# Side-chain requirements of a minibinder against a bacterial DUF4258 domain-containing protein

Target, a DUF4258 domain-containing protein (possibly a single domain of it): MHSTRFGLPVVLTEHARLRMAERSMDAALVLEIIDTGIFKDAGKGHCWLYKHFDDRADNLLCVAAVIENALVVKTIMHHWEPLP

Starting minibinder, 94 residues: MKNKEYSAERLAKLSPFARRVLERMQKELEEDLERMFKEGKSYDEMEDVWGTKFEKLMEERGKIPITEDEMMIIFAELNDFFEDLVEELERRAQ

Structure prediction before any mutation:
């Protein structure tokens, strides 16, 4: 699993895998959020990436990650509403 | 231990209200993790607990005076706090 946008391998934590299974999200969907989503920097390698998907009822989807030697996905949120 | 200087930069961006929420959650997490560690709970079980607590805070978004950027900072601070605390607990257990 590799992100072209960040040039890094992508690692899913067990917590993230559990949330993916609960919310019917696969690795391809997560990669699409990472590679094409809106990037929000939280400093010290922490970031959130989020995207809207027309075929889902639980938009927006948001990946919370830490960038180290890999992009480590800590969790994935849904029904995310970025406030203006 | 994580970089305290870098943490101070992130904390400076929090309103007083958001900082109090973070501090309360850190205290609650410390109490929960000390208990769970003594009970022999796994790293993954402990990580899921703090992730769940953060999700509950996110459900109140728009109802409390915490911005999206502040939620991101709180998540980052809790993650780093969690990792540091687990390392400390493991070190004490040697």
């Amino acid at each position: 699993m590799h992100s072209t946008r960040f040039g890094l391998p992508v690692v899913l934590t067990e917590h993230a895998r559990l949330r993916m299974a609960e919310r019917s999200m696969d690795a391809a969907l997560v990669l699409e959020i990472i590679d094409t989503g809106i990037f929000k920097d939280a400093g010290k390698g922490h970031c959130w990436l989020y995207k809207h998907f027309d075929d889902r009822a639980d938009n927006l989807l948001c990946v919370a990650a830490v960038i180290e030697n890999a992009l480590v996905v800590k969790t994935i949120m849904h029904h995310w509403e970025p406030l203006p | 231990m994580k970089n305290k200087e870098y943490s101070a930069e992130r904390l400076a961006k929090l309103s007083p209200f958001a900082r109090r929420v973070l501090e309360r959650m850190q205290k609650e997490l410390e109490e929960d993790l000390e208990r769970m560690f003594k009970e022999g709970k796994s790293y993954d079980e402990m990580e899921d607990v703090w992730g769940t607590k953060f999700e509950k805070l996110m459900e109140e978004r728009g109802k409390i005076p915490i911005t999206e950027d502040e939620m991101m900072i709180i998540f980052a601070e809790l993650n780093d706090f969690f990792e540091d605390l687990v390392e400390e607990l493991e070190r004490r257990a040697q």

The site on the target centres on a strand surface carrying W48, A64 and M77, bordered by K40, H46, K74 and T75. Helical residues H15 and R19 and loop residues K44 and W80 to L83 extend it. The binder meets this surface with helices 3 and 4 and part of helix 1.

All structures and effects described here are computed, and none has been confirmed by experiment. Each candidate is compared with the parent sequence, the best design up to that point, and mutations always refer to the binder.

## The strand surface and its neighbouring helix

The first candidate is G62->P + M71->A. G62 has no steady target contact, and M71 only grazes target W48. Predicted affinity is higher, and both mutations enter the parent sequence. A71 now rests against target W48, while binder W50 gains contact with target K74. The smaller side chain may let the helices settle more closely, or P62, still without a partner, may stiffen the backbone.

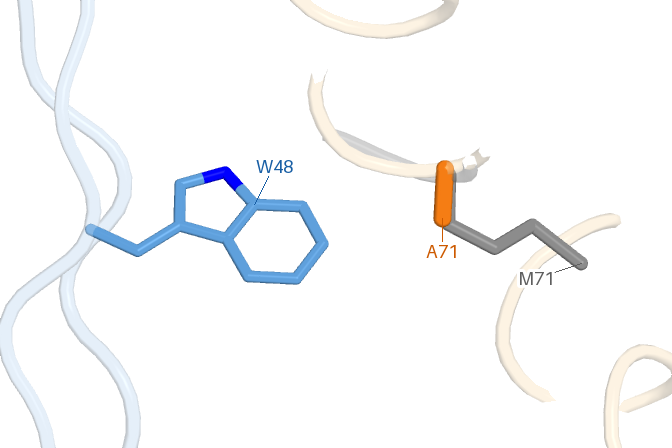
M71->A beside target W48, with the old side chain in gray, the new one in orange and the target in blue. These views use one predicted model apiece and draw its polar contacts as dashes; some don't hold up in repeat predictions, and the text doesn't count them.

In E47->F + E55->D, the first glutamate touches target T13 and forms a salt bridge with K74, while the second hydrogen-bonds to target H15 and T75 and pairs with R19. Predicted binding is weaker. F47 lies against target K74 without offsetting its charge, and D55 keeps the polar links but no longer packs against R19. Either loss could be responsible.

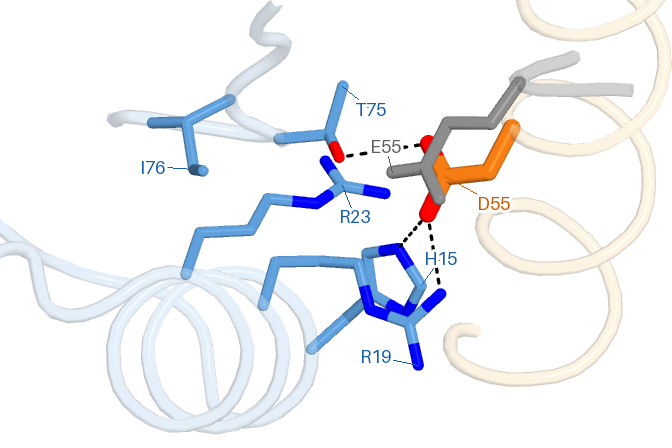
E55->D with target H15, R19 and T75.

E47->Y + M58->W changes the same partner of target K74, along with a methionine lying on target W48 and M77. Predicted affinity is much lower. Y47 exchanges the salt bridge for a hydrogen bond to the lysine's backbone, and W58 additionally reaches target W80. The extra aromatic contact apparently fails to repay the lost charge pair or the cost of fitting larger rings.

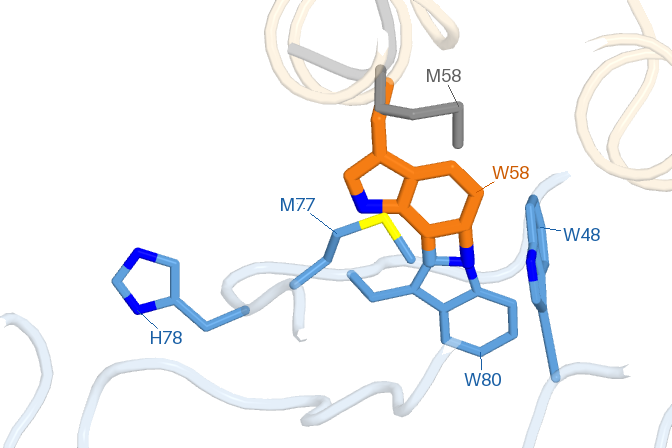
M58->W among target W48, M77 and W80.

W50->L + N79->L alters two neighbours of target K74: W50 leans on it, and N79 hydrogen-bonds to both it and target H46. The pair is predicted to impair binding greatly. L50 has no lasting contact, and L79 touches both former partners but cannot hydrogen-bond to them, which probably leaves their polar groups poorly satisfied.

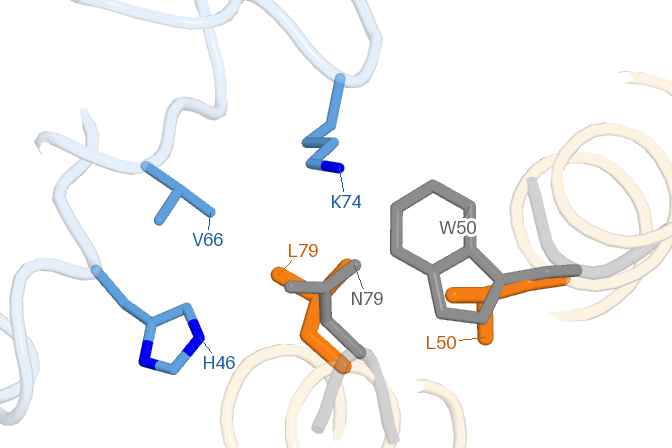
W50->L + N79->L near target H46, V66 and K74.

D48->P + F54->Y replaces a hydrogen-bond partner of target H15 and a ring seated on target W48 and M77. Predicted binding is far weaker. P48 touches the histidine without bonding to it, and Y54 retains only the methionine contact. Proline may distort helix 3, and the tyrosine hydroxyl may suit the nonpolar patch poorly.

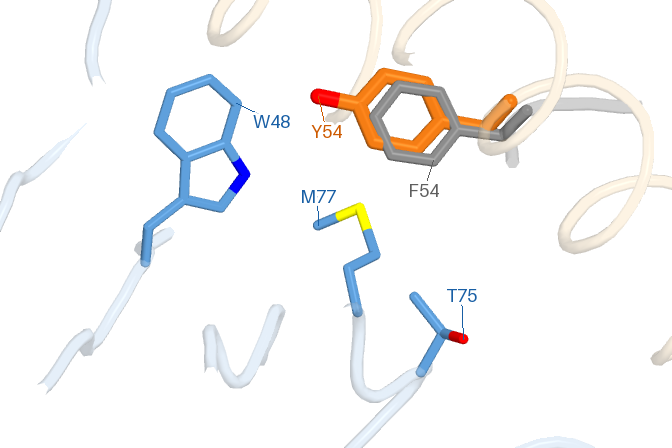
F54->Y beside target W48, T75 and M77.

F54->N + E55->R changes that same ring and the glutamate paired with target R19. Predicted affinity is far lower. The binder can no longer be placed reliably, so its new contacts are unknown. Removing a hydrophobic anchor while facing arginine toward arginine is a plausible cause.

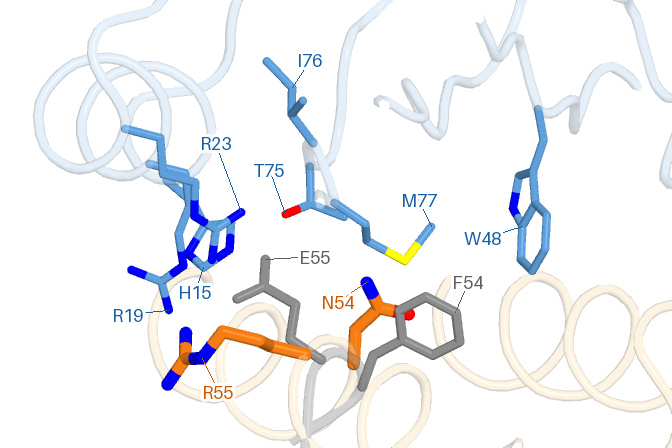
F54->N + E55->R, laid onto the parent's pose, with target H15, R19, W48 and M77.

## The loops at the rim

R61->V replaces an arginine that hydrogen-bonds to the backbone of target E81 and touches L83. It is predicted to weaken binding. Valine keeps the leucine contact but loses the hydrogen bond, suggesting that reach and a donor group are useful here.

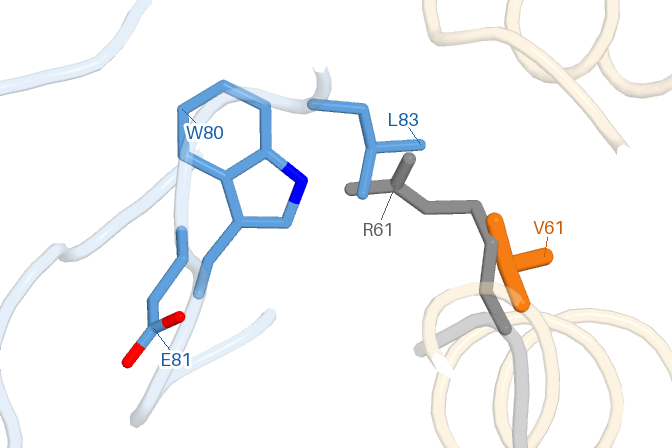
R61->V near target W80, E81 and L83.

On helix 1, Y6->E changes a ring resting against target G43 and K44. Predicted binding is stronger, and the mutation is carried forward. E6 touches target K44 and hydrogen-bonds to its backbone, and binder S7 also gains a bond to that lysine. An acidic side chain likely suits this positively charged loop, although no salt bridge to E6 appears.

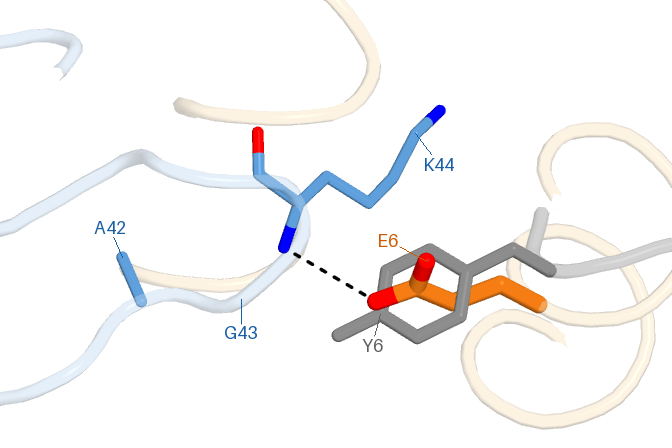
Y6->E beside target A42, G43 and K44.

## Around target H46 and K74

F75->L + A76->T alters helix 4, where F75 spans target H46, W48, A64, A65 and K74, and A76 touches H46. Predicted affinity is much lower. L75 retains only target W48, while T76 adds a hydrogen bond to the backbone of target A42. Lost aromatic coverage is a likely cause, though threonine may also crowd the site.

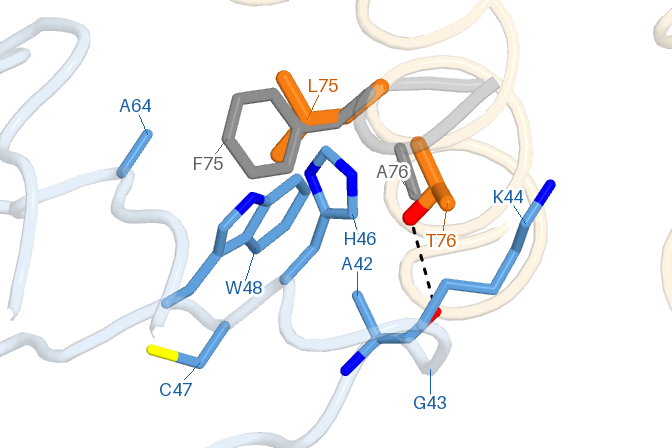
F75->L + A76->T with target A42, H46, W48 and A64.

E47->D shortens the side chain that touches target T13 and pairs with K74. The mutation is predicted to impair binding. The salt bridge survives but the threonine contact does not, so glutamate's length seems to matter as well as its charge.

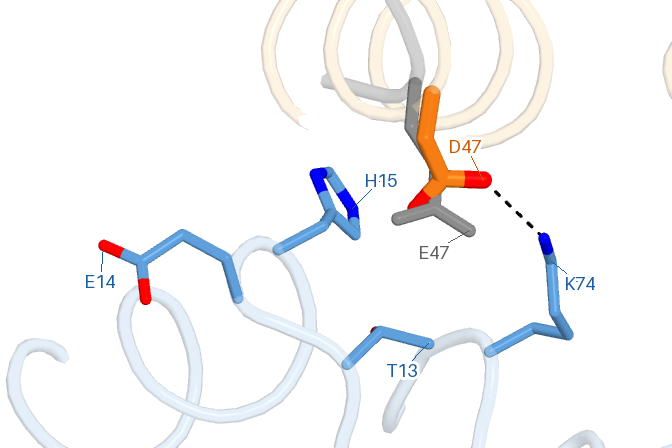
E47->D near target T13 and K74.

D44->N + F75->W neutralises a residue lying against target E14 and enlarges the ring on the strand surface. Predicted binding is far weaker. Both new residues keep their predecessors' partners, so the direct contacts do not explain the result. Elsewhere, binder W50 leaves target K74 and binder M58 leaves target W48, perhaps because the larger ring displaces helix 3.

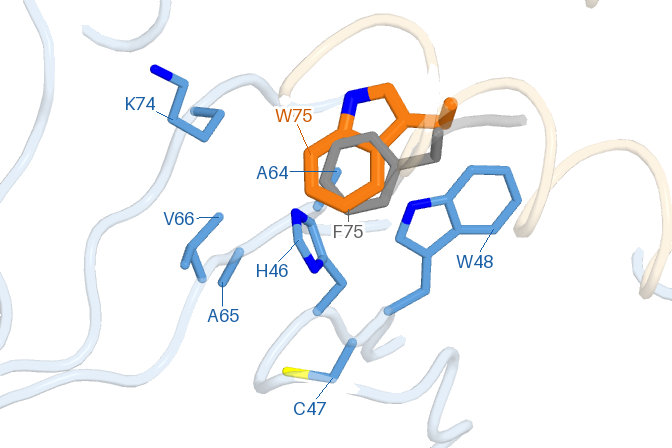
F75->W among target H46, W48, A64 and K74.

M72->L + F75->W combines the same tryptophan with a change to the methionine on target K40, A42 and W48. Predicted affinity is lower. L72 adds target D41 and C47, and W75 adds V66, yet binder W50 and M58 lose the same contacts again. The repetition casts suspicion on the tryptophan, although neither candidate isolates it.

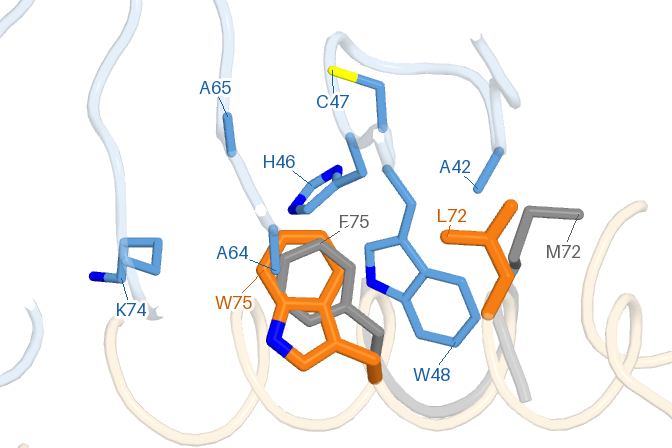
M72->L + F75->W with target A42, H46, C47 and W48.

R61->Y + D80->G replaces the arginine bonded to the backbone of target E81 and an aspartate paired with target K44. This is predicted to weaken binding sharply. Y61 preserves the backbone bond, whereas G80 loses steady contact. The missing salt bridge and glycine's low helix propensity may both contribute, and a cost from tyrosine cannot be excluded.

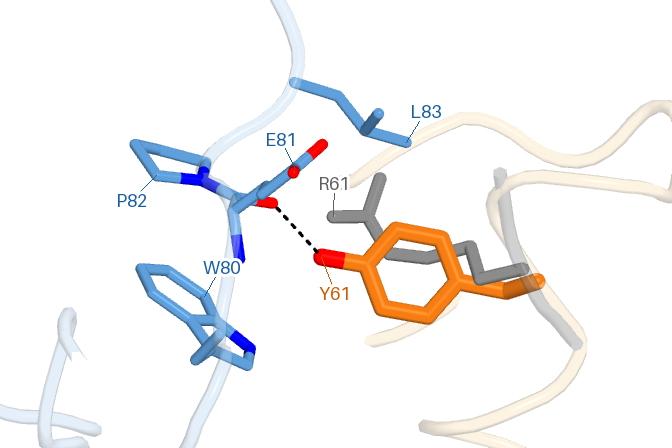
R61->Y beside target W80, E81, P82 and L83.

N79->W changes only the asparagine that hydrogen-bonds to target H46 and K74. Predicted binding is much weaker. Like leucine earlier, tryptophan touches both residues and bonds to neither, which suggests that the position needs a compact hydrogen-bond acceptor.

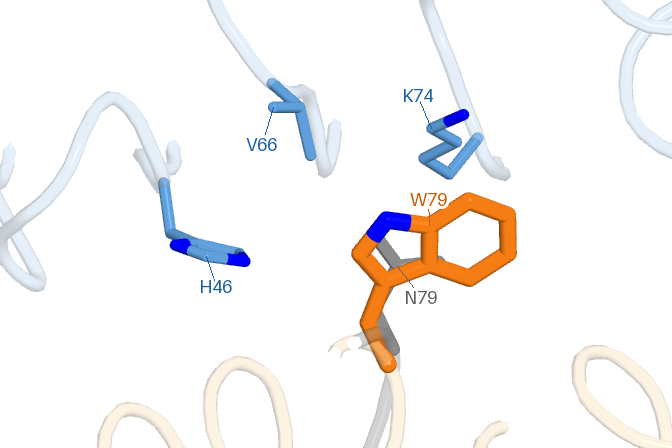
N79->W near target H46, V66 and K74.

A76->Y puts a ring where a methyl group meets target H46. Predicted affinity is far lower. Y76 reaches target A42, W48 and V66 and bonds to the backbone of C47 and A65, but binder S7, R10 and W50 each lose a contact. Accommodating the ring probably disturbs the wider fit.

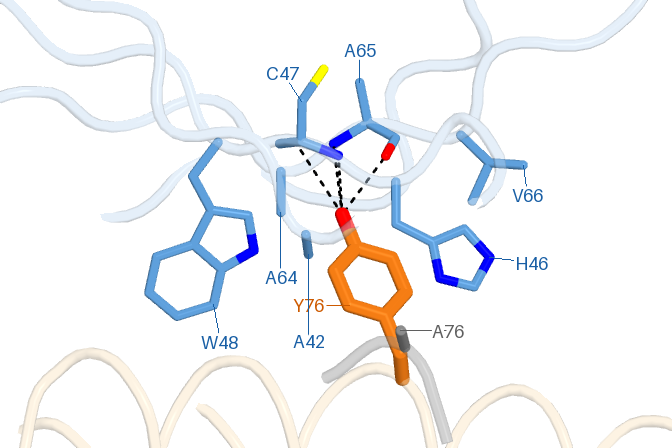
A76->Y among target H46, C47, W48, A65 and V66.

## From target H15 across to H46

E5->P + G51->L changes a glutamate with no steady target partner and a glycine that only brushes target H15. The pair is predicted to strengthen binding, and both mutations join the parent sequence. P5 stays out of contact, while L51 fits against target H15, K74 and T75. Leucine plausibly fills a gap and steadies helix 3, though its effect is not separated from the proline's.

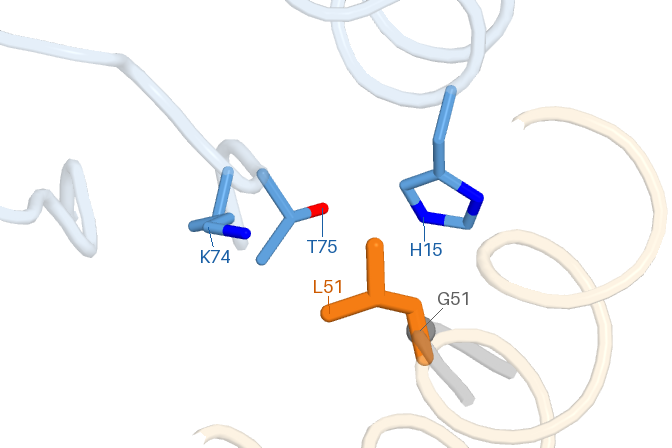
G51->L with target H15, K74 and T75.

N79->D places a charge on a residue that, in this parent, touches target H46 and hydrogen-bonds to K74. Predicted affinity is essentially unchanged, and the parent is retained. D79 hydrogen-bonds to the histidine and forms a salt bridge with the lysine, gains that may be cancelled by the cost of stripping water from a carboxylate.

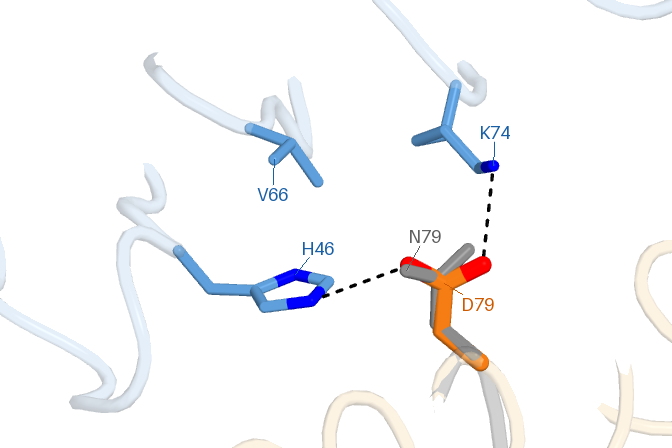
N79->D beside target H46, V66 and K74.

D48->S + N79->D repeats that mutation and also changes the aspartate bonded to target H15. Predicted binding is again about the same, and neither mutation is kept. S48 maintains the hydrogen bond and D79 again pairs with target K74, implying that position 48 can do without a charge.

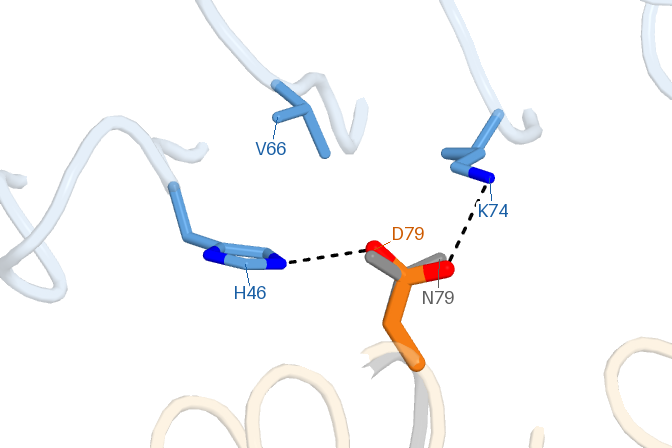
N79->D in the double mutant, with target H46, V66 and K74.

## The interface as a whole

The best design carries E5->P + Y6->E + G51->L + G62->P + M71->A. Its predicted affinity is far higher than that of the starting design, and its interface is modelled with confidence.

Final sequence: MKNKPESAERLAKLSPFARRVLERMQKELEEDLERMFKEGKSYDEMEDVWLTKFEKLMEERPKIPITEDEAMIIFAELNDFFEDLVEELERRAQ

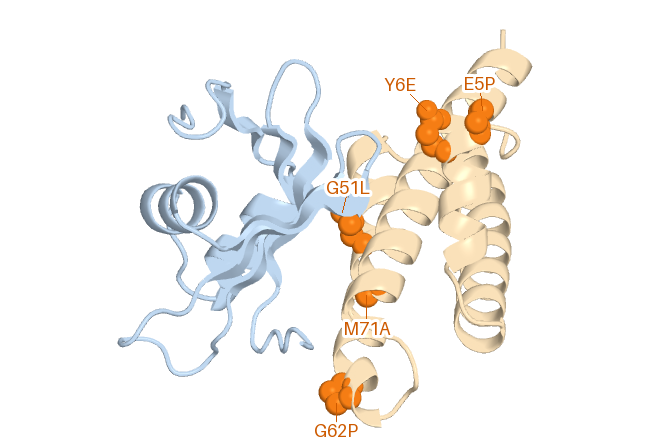
The final complex, with the target in pale blue, the binder in pale orange and side chains that differ from the start as orange spheres.

The predictions favor a closely fitted hydrophobic centre, with binder F54, M58, M72 and F75 covering the surface around target W48 and M77. Alanine suits binder positions 71 and 76, and leucine at 51 occupies the space beside target H15.

Around this centre they favor polar partners: binder E47 for target K74, E55 for target R19, E6 and D80 for target K44, and R61 for the backbone of target E81. Binder position 79 accepts asparagine or aspartate, and position 48 appears to accept aspartate or serine.

The clearest things to avoid are large rings at binder positions 76 and 79 and shorter side chains at 47 and 61. Paired mutations also argue against resizing F75, making F54 polar, reversing the charge of E55, or placing proline at 48 or glycine at 80. Added contacts tend not to raise predicted affinity when they displace well-matched polar bonds or existing packing.